Mutations in an antibody Fv against a molybdopterin synthase sulfur carrier subunit

The target was the molybdopterin synthase sulfur carrier subunit from Gammaproteobacteria.

Target sequence: MVQLQFFASIREALGVGDEQLELPEDVRTVMELRYWLQQRSANWDQALSGTNILTAINHELVQGDANITDGDEIAWFPPVTGG

Starting Fv, with VH and VL each numbered sequentially: VH: QVQLQESGPGLVKPSETLSLTCTVSGGSINNEDYAWGWIRQPPGKGLEWIGSINYLGITNYNPSLKSRVTISVDTSKNQFSLKMNSMTAADTAVYYCARHDGYDDDDDDDDGDLYLQYWGQGTLVTVSS VL: QSALTQPPSVSGAPGQRVAISCTGSSANIGAGRSVHWYQQLPRTAPKLLIYGNSKRASGVPDRFSGSQSGTSASLVITGLQPEDEADYFCQSLEAETYSPVFGTGTKVTVL

The two are predicted to dock like this:
Amino acid sequence: MVQLQFFASIREALGVGDEQLELPEDVRTVMELRYWLQQRSANWDQALSGTNILTAINHELVQGDANITDGDEIAWFPPVTGG
Amino acid sequence: QVQLQESGPGLVKPSETLSLTCTVSGGSINNEDYAWGWIRQPPGKGLEWIGSINYLGITNYNPSLKSRVTISVDTSKNQFSLKMNSMTAADTAVYYCARHDGYDDDDDDDDGDLYLQYWGQGTLVTVSS
Amino acid sequence: QSALTQPPSVSGAPGQRVAISCTGSSANIGAGRSVHWYQQLPRTAPKLLIYGNSKRASGVPDRFSGSQSGTSASLVITGLQPEDEADYFCQSLEAETYSPVFGTGTKVTVL
């Protein structure tokens, strides 16, 4: 069971900010989870398709790909834009 | 205009923890447009980025320092802080805080290439027994 | 994690042109990440000079210009002035880690 969070323009595009999810059997990393979420619909695919979307696990930015552990909080958000 | 000011001890003993605070004035730290972070410069040497924190409390750390660095924010005081464990003589440096802005060119609205718009004046931290 | 490479020093007489190179890799500048430049006068904090490859920060004279091509960038100072004697650092972003990375620094000496 993991907690998903979506912020800013991603939250607006999806219409949801939070979701509790039991991981699919074949999803073990943040990149695999992002791809799995993109398969839900065209809207999910579009919202999570940006090359600059950032991912965090437990409030720390993911550098590359990362394994997911039960109980993790996983967030997707756009980079800062500077005003 | 935004201004940043570092504060903390100038002397730290080996193996102890450095604790620095950056006070921001002229703007709110709780702002989705910016990230806030720390850079250091050993005397006579180049600049090394340490890490940053954004308004969501999400941190990003230099991989080479990650195991001993913690950055936190106190929005009620408009401050952010650096803690660095296990200090050694190699950690002697001037420590700067800075506001991180994202550059976004006209062709792509999600670039977010970070640059350091405003810097504090710096504070020398010496690690000595 | 590797720094961006800059020449250790460059020099010129007042009024002349100097150029400072900044060489990165496919992991940063070559991945399309912008290059920014900072001026550090003696005993002071760095100050933003150029951002987004070529845009001048507020108050920066137009004799400072920046450019980027491939995995490299360049800062050019025309009409060199004595007050331009400083250290100059380039900076880009490591794409995989979303982390600022600085150049090794260049000392500009005005003869």

All structures and effects on binding described here were predicted by computation, not measured.

Round 1. VH G57→T strengthened predicted binding relative to the starting Fv. Glycine in this CDR-H2 position had only grazed target H59, whereas threonine supplied a side chain that hydrogen-bonded to it. The VH L56 backbone also bonded to that histidine, VH I58 reached target L61, and VH D111 bonded to target N52. This variant became the parent, the design on which further mutations were made and against which they were judged.

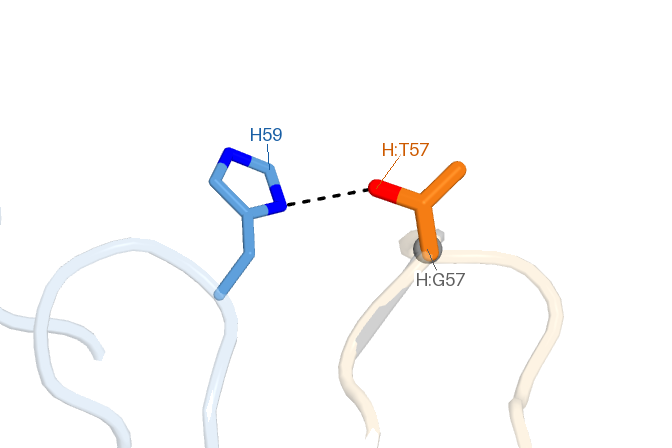
VH G57→T beside target H59, with the old side chain in gray, the new one in orange and the target in blue. Only one of the repeated predictions is pictured each time, with dashes for its possible hydrogen bonds; the discussion ignores those that don't recur across predictions.

Round 2. With VH I58→L, predicted affinity fell sharply. The isoleucine had rested against target A56, H59, L61 and F77, a largely hydrophobic patch. The mutant could not be placed reliably on the target, so its contacts were unknown. Because leucine matches isoleucine in size, the position of the branch may have mattered.

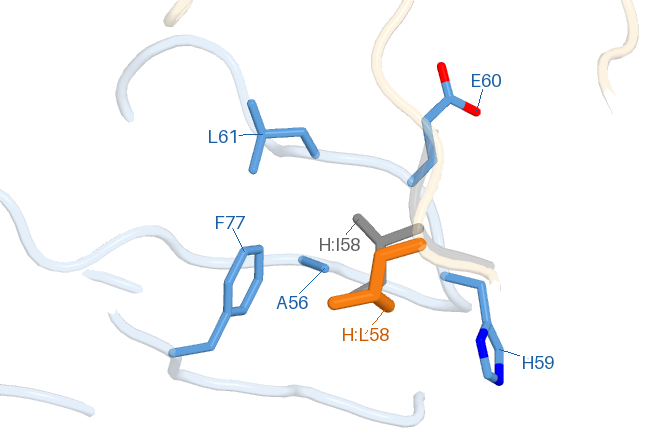
VH I58→L with target A56, H59, E60, L61 and F77.

Round 3. VH L56→I/I58→G made predicted binding much weaker. In the parent, VH L56 lay against target F7 and F77, next to the patch covered by VH I58. No dependable model of the mutant complex emerged. Loss of the isoleucine at VH 58 was a plausible cause, given round 2, but the mutations were not separated.

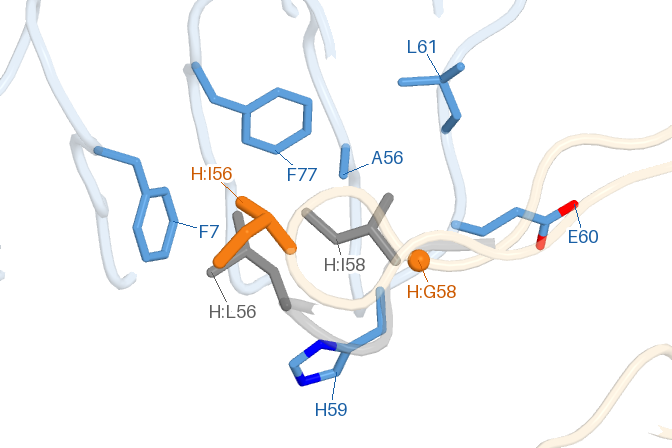
VH L56→I/I58→G with target F7, A56, H59, E60, L61 and F77.

Round 4. VH Y34→K, in CDR-H1, lowered predicted affinity. The tyrosine had covered G82 and G83 at the target's C terminus, while lysine only brushed target V80 and G83. VH D33 lost its packing and backbone hydrogen bond with target G82, which bonded to the backbone of VH G102 instead.

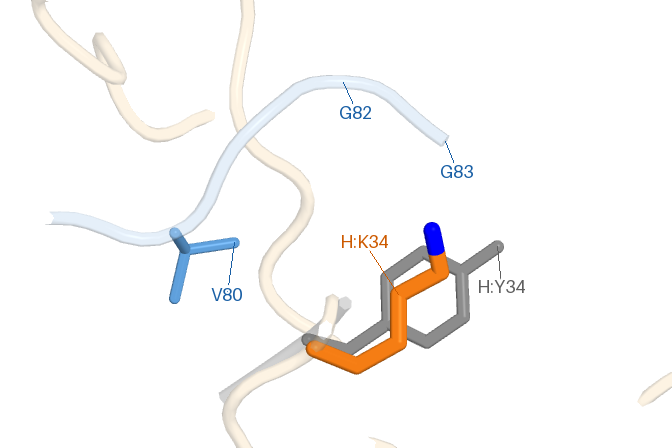
VH Y34→K near target V80, G82 and G83.

Round 5. VH Y34→N left predicted binding about the same. Asparagine made only marginal contact with target V80, and target G82 again switched from VH D33 to VH G102, while VH D104 gained contact with target T81. The aromatic ring therefore seemed dispensable. The cost in round 4 may have come from lysine's charge or length, or from the absence of this compensating contact.

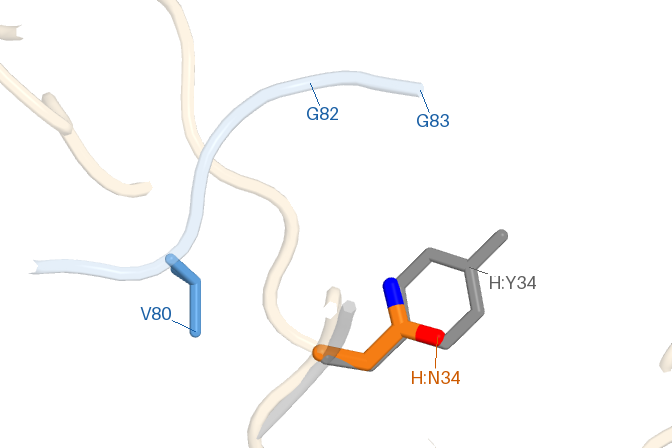
VH Y34→N near target V80, G82 and G83.

Round 6. Predicted binding was weaker with VH N54→T/L56→N. VH position 54 stayed peripheral, skimming target V80 instead of F77. Asparagine at VH 56 kept contact with target F7 but lost F77 and the backbone bond to H59, and hydrogen bonds to target Q63 also disappeared. A polar amide probably suited the phenylalanines less than leucine did, although neither mutation was tested alone.

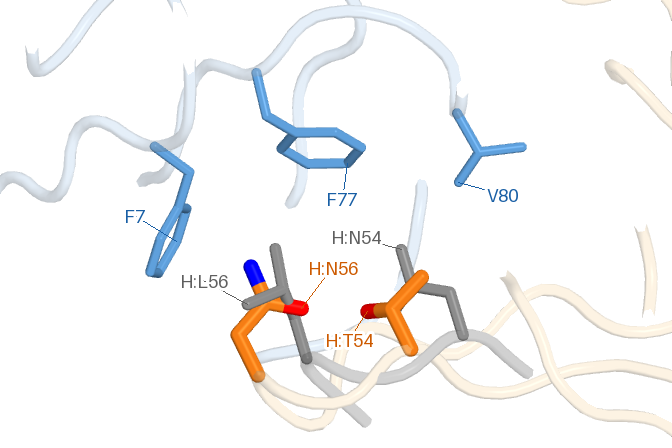
VH N54→T/L56→N with target F7, F77 and V80.

Round 7. VH G102→F, in CDR-H3, reduced predicted affinity. Glycine had sat loosely beside target V80, T81 and G82. The new ring settled against target P79 and V80, and VH E32 reached target T81, but VH D33 and Y34 lost their hold on target G82. The added bulk apparently disturbed more along the target's tail than it contributed.

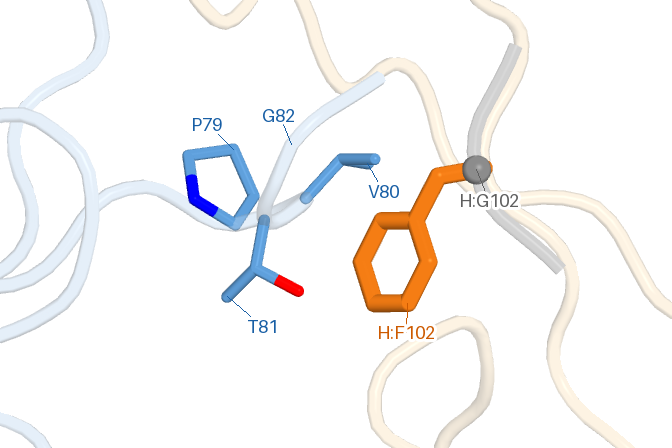
VH G102→F with target P79, V80, T81 and G82.

Round 8. Predicted affinity fell with VH D33→I. Aspartate had lain against target G82 and shared a backbone hydrogen bond with it, whereas isoleucine only skirted target residues V80 to G83. The branched, nonpolar side chain may have shifted the CDR-H1 backbone out of bonding position.

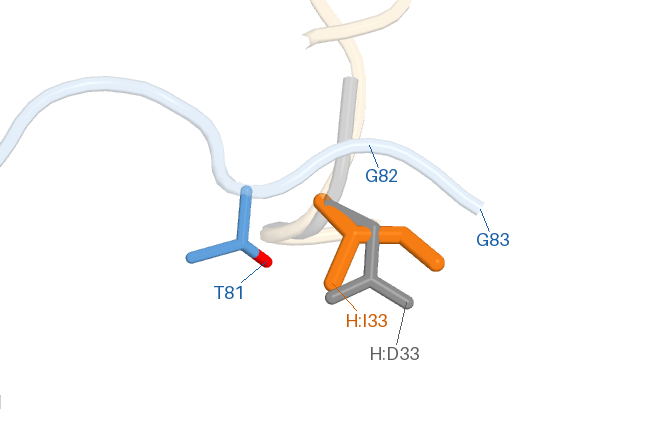
VH D33→I near target T81, G82 and G83.

Round 9. VL E96→L, in CDR-L3, made no appreciable difference to predicted binding. Leucine gave up the glutamate's packing against target G64 but kept the backbone hydrogen bond to it, suggesting that the side chain contributed little. The parent was retained.

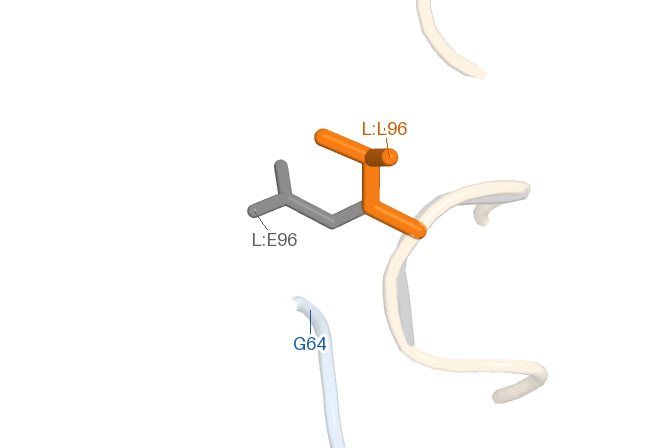
VL E96→L beside target G64.

Round 10. VH Y34→V/N60→Y weakened predicted binding. Valine lost the tyrosine's contacts with target G82 and G83, and CDR-H1 bonded through VH E32 to target T81 instead of through VH D33 to target G82. Tyrosine at VH 60 still met target L61 but lacked the asparagine's hydrogen bond to target Q63. Either mutation could have been responsible.

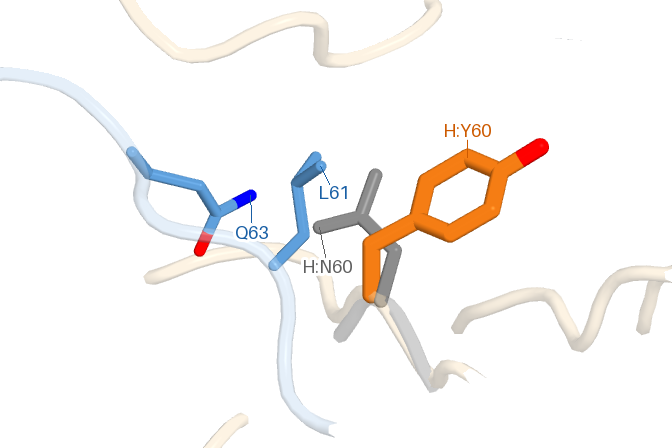
VH N60→Y with target L61 and Q63.

Round 11. A large fall in predicted affinity followed VH D101→R/VL Y98→L. VL Y98 had spanned the nonpolar target residues L54, L61 and P79, while the smaller leucine contacted target L61 and Q63. The arginine hydrogen-bonded to the backbone of target T81, where aspartate had hardly engaged the tail. The Fv shifted, VH Y103 moved onto target L54 and L61, and CDR-H1 released target G82. Removing the VL ring may have prompted this rearrangement, but the arginine could also have done so.

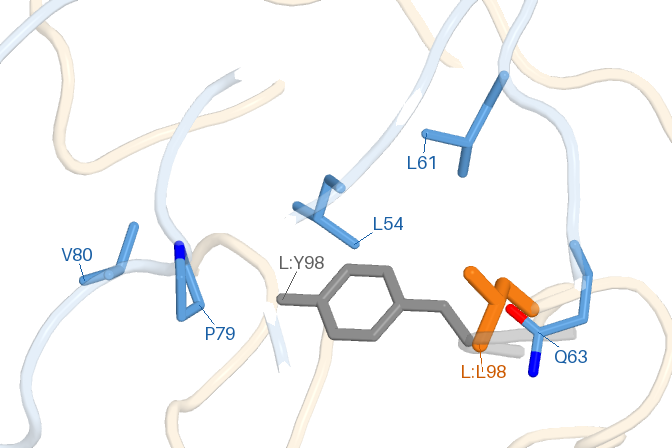
VL Y98→L with target L54, L61, Q63, P79 and V80.

Round 12. Predicted affinity rose with VH T59→V. Valine preserved the backbone pairing with target H59 and L61, and traded the threonine's side-chain bond to the target H59 backbone for packing against target E60. A methyl in place of the hydroxyl probably improved the fit while keeping a branched shape that favors extended backbones. The mutation joined VH G57→T in the parent.

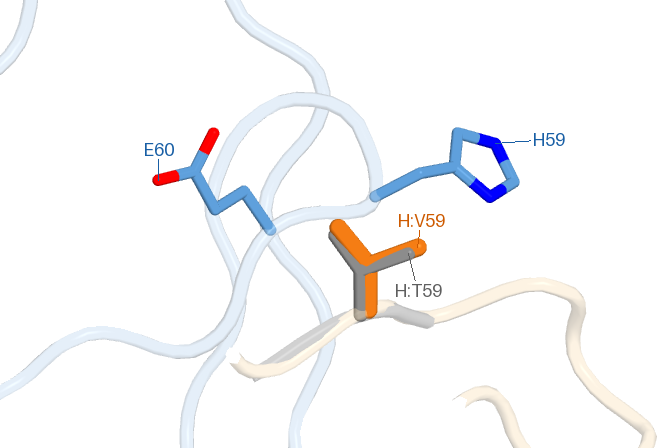
VH T59→V with target H59 and E60.

Round 13. VH A35→L/L56→Y gave stronger predicted binding. Leucine at VH 35 pressed against target V80, which alanine had scarcely reached. Tyrosine at VH 56 stayed on target F7 but lost F77 and the backbone bond to H59, while VH I58 extended to target F7 and E60. The added packing seemingly outweighed the loss of hydrogen bonds from VH N60 and Y61 to target Q63. Neither mutation could be credited alone, and both were carried forward.

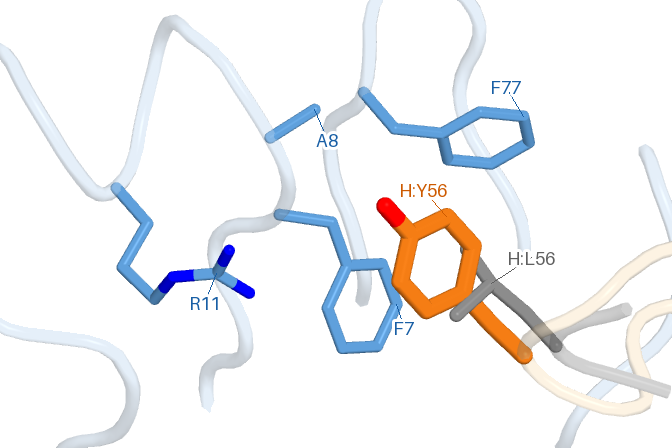
VH L56→Y with target F7, A8, R11 and F77.

Round 14. VH I58→R made predicted binding far weaker. Arginine kept contact with target F7, A56, H59 and F77, and added a hydrogen bond to target Q5 and a salt bridge to target E73. It no longer lay against target E60 or L61. These polar gains probably could not repay the cost of fitting a long, charged side chain into a patch that suited isoleucine's shape.

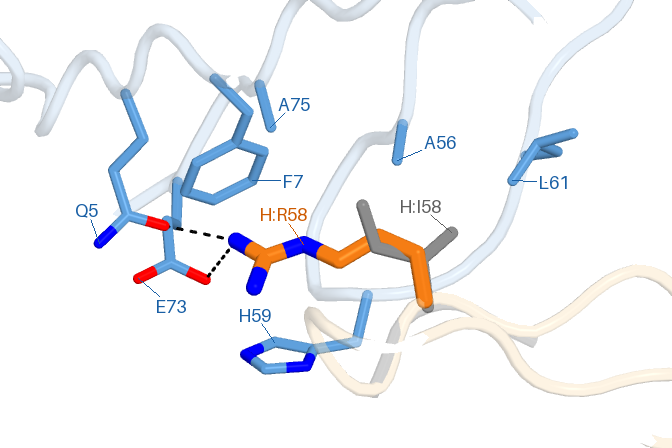
VH I58→R with target Q5, F7, A56, H59, L61, E73 and A75.

Round 15. With VH Y56→R, predicted affinity fell. Like tyrosine, arginine rested on target F7, and its backbone regained the bond to target H59. However, its positive charge came close to target R11, and VH I58 lost contact with target E60 and L61. Repulsion and looser neighboring packing were the likely causes.

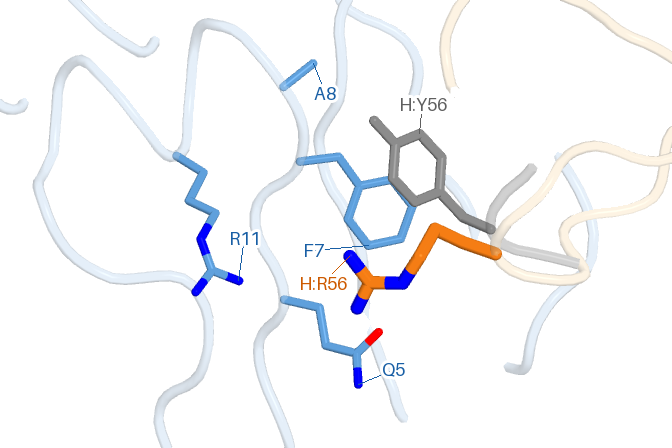
VH Y56→R with target Q5, F7, A8 and R11.

Round 16. VH N60→Y, this time alone, weakened predicted binding. Both side chains contacted target L61, and the parent already lacked the bond to target Q63, so the contacts did not explain the result. It did suggest that this mutation had contributed to the decline in round 10.

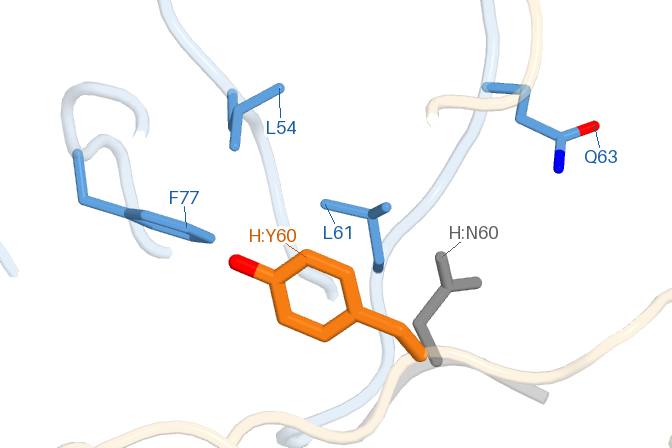
VH N60→Y with target L54, L61, Q63 and F77.

Round 17. Predicted affinity was essentially unchanged by VH D111→E. Aspartate in this CDR-H3 position had been at the limit of contact with target N52 and P79. The longer glutamate reached target N52 without evident benefit and was not kept.

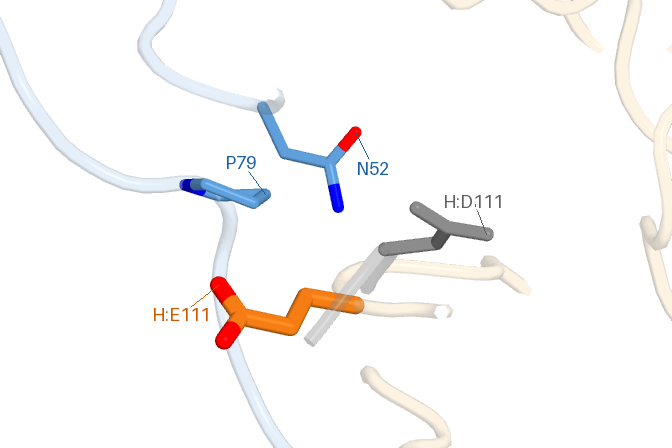
VH D111→E near target N52 and P79.

The best design was the parent from round 13, VH A35→L/L56→Y/G57→T/T59→V. Its predicted binding was much stronger than that of the starting Fv, and its interface was modelled with confidence.

Final sequence: VH: QVQLQESGPGLVKPSETLSLTCTVSGGSINNEDYLWGWIRQPPGKGLEWIGSINYYTIVNYNPSLKSRVTISVDTSKNQFSLKMNSMTAADTAVYYCARHDGYDDDDDDDDGDLYLQYWGQGTLVTVSS VL: QSALTQPPSVSGAPGQRVAISCTGSSANIGAGRSVHWYQQLPRTAPKLLIYGNSKRASGVPDRFSGSQSGTSASLVITGLQPEDEADYFCQSLEAETYSPVFGTGTKVTVL

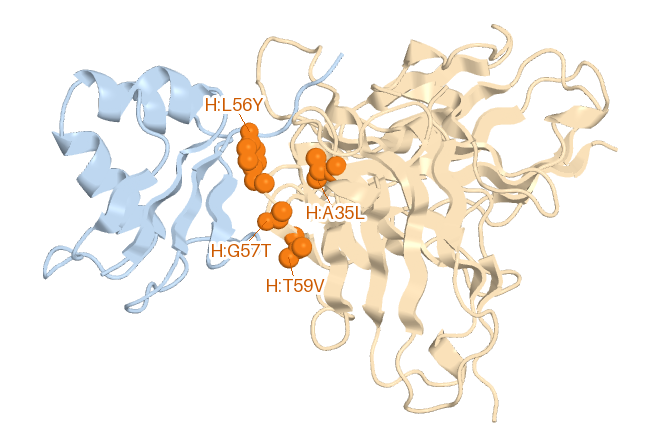
The final complex, with the target in pale blue, the Fv in pale orange and the side chains of VH A35→L/L56→Y/G57→T/T59→V as orange spheres.

The predictions favored an interface centered on CDR-H2. Its core was isoleucine at VH 58, against target F7, A56, H59, E60, L61 and F77. Beside it, the preferred residues were a small hydrogen-bonding threonine at VH 57, facing target H59, and a nonpolar valine at VH 59, whose backbone paired with target H59 and L61. Tyrosine at VH 56 on target F7 and leucine at VH 35 on target V80 were favored as a pair. The ring of VL Y98 covered target L54, L61 and P79, though its value was never isolated. Salt bridges from VH E32 to target R11 and from VH K66 to target E60 were present but untested.

The predictions disfavored replacing VH I58, even with leucine, and placing a positive charge near target R11. They also went against bulky rings at VH 60 and 102, lysine at VH 34 and isoleucine at VH 33. Overall, they favored close-fitting, uncharged side chains on the target's hydrophobic surface.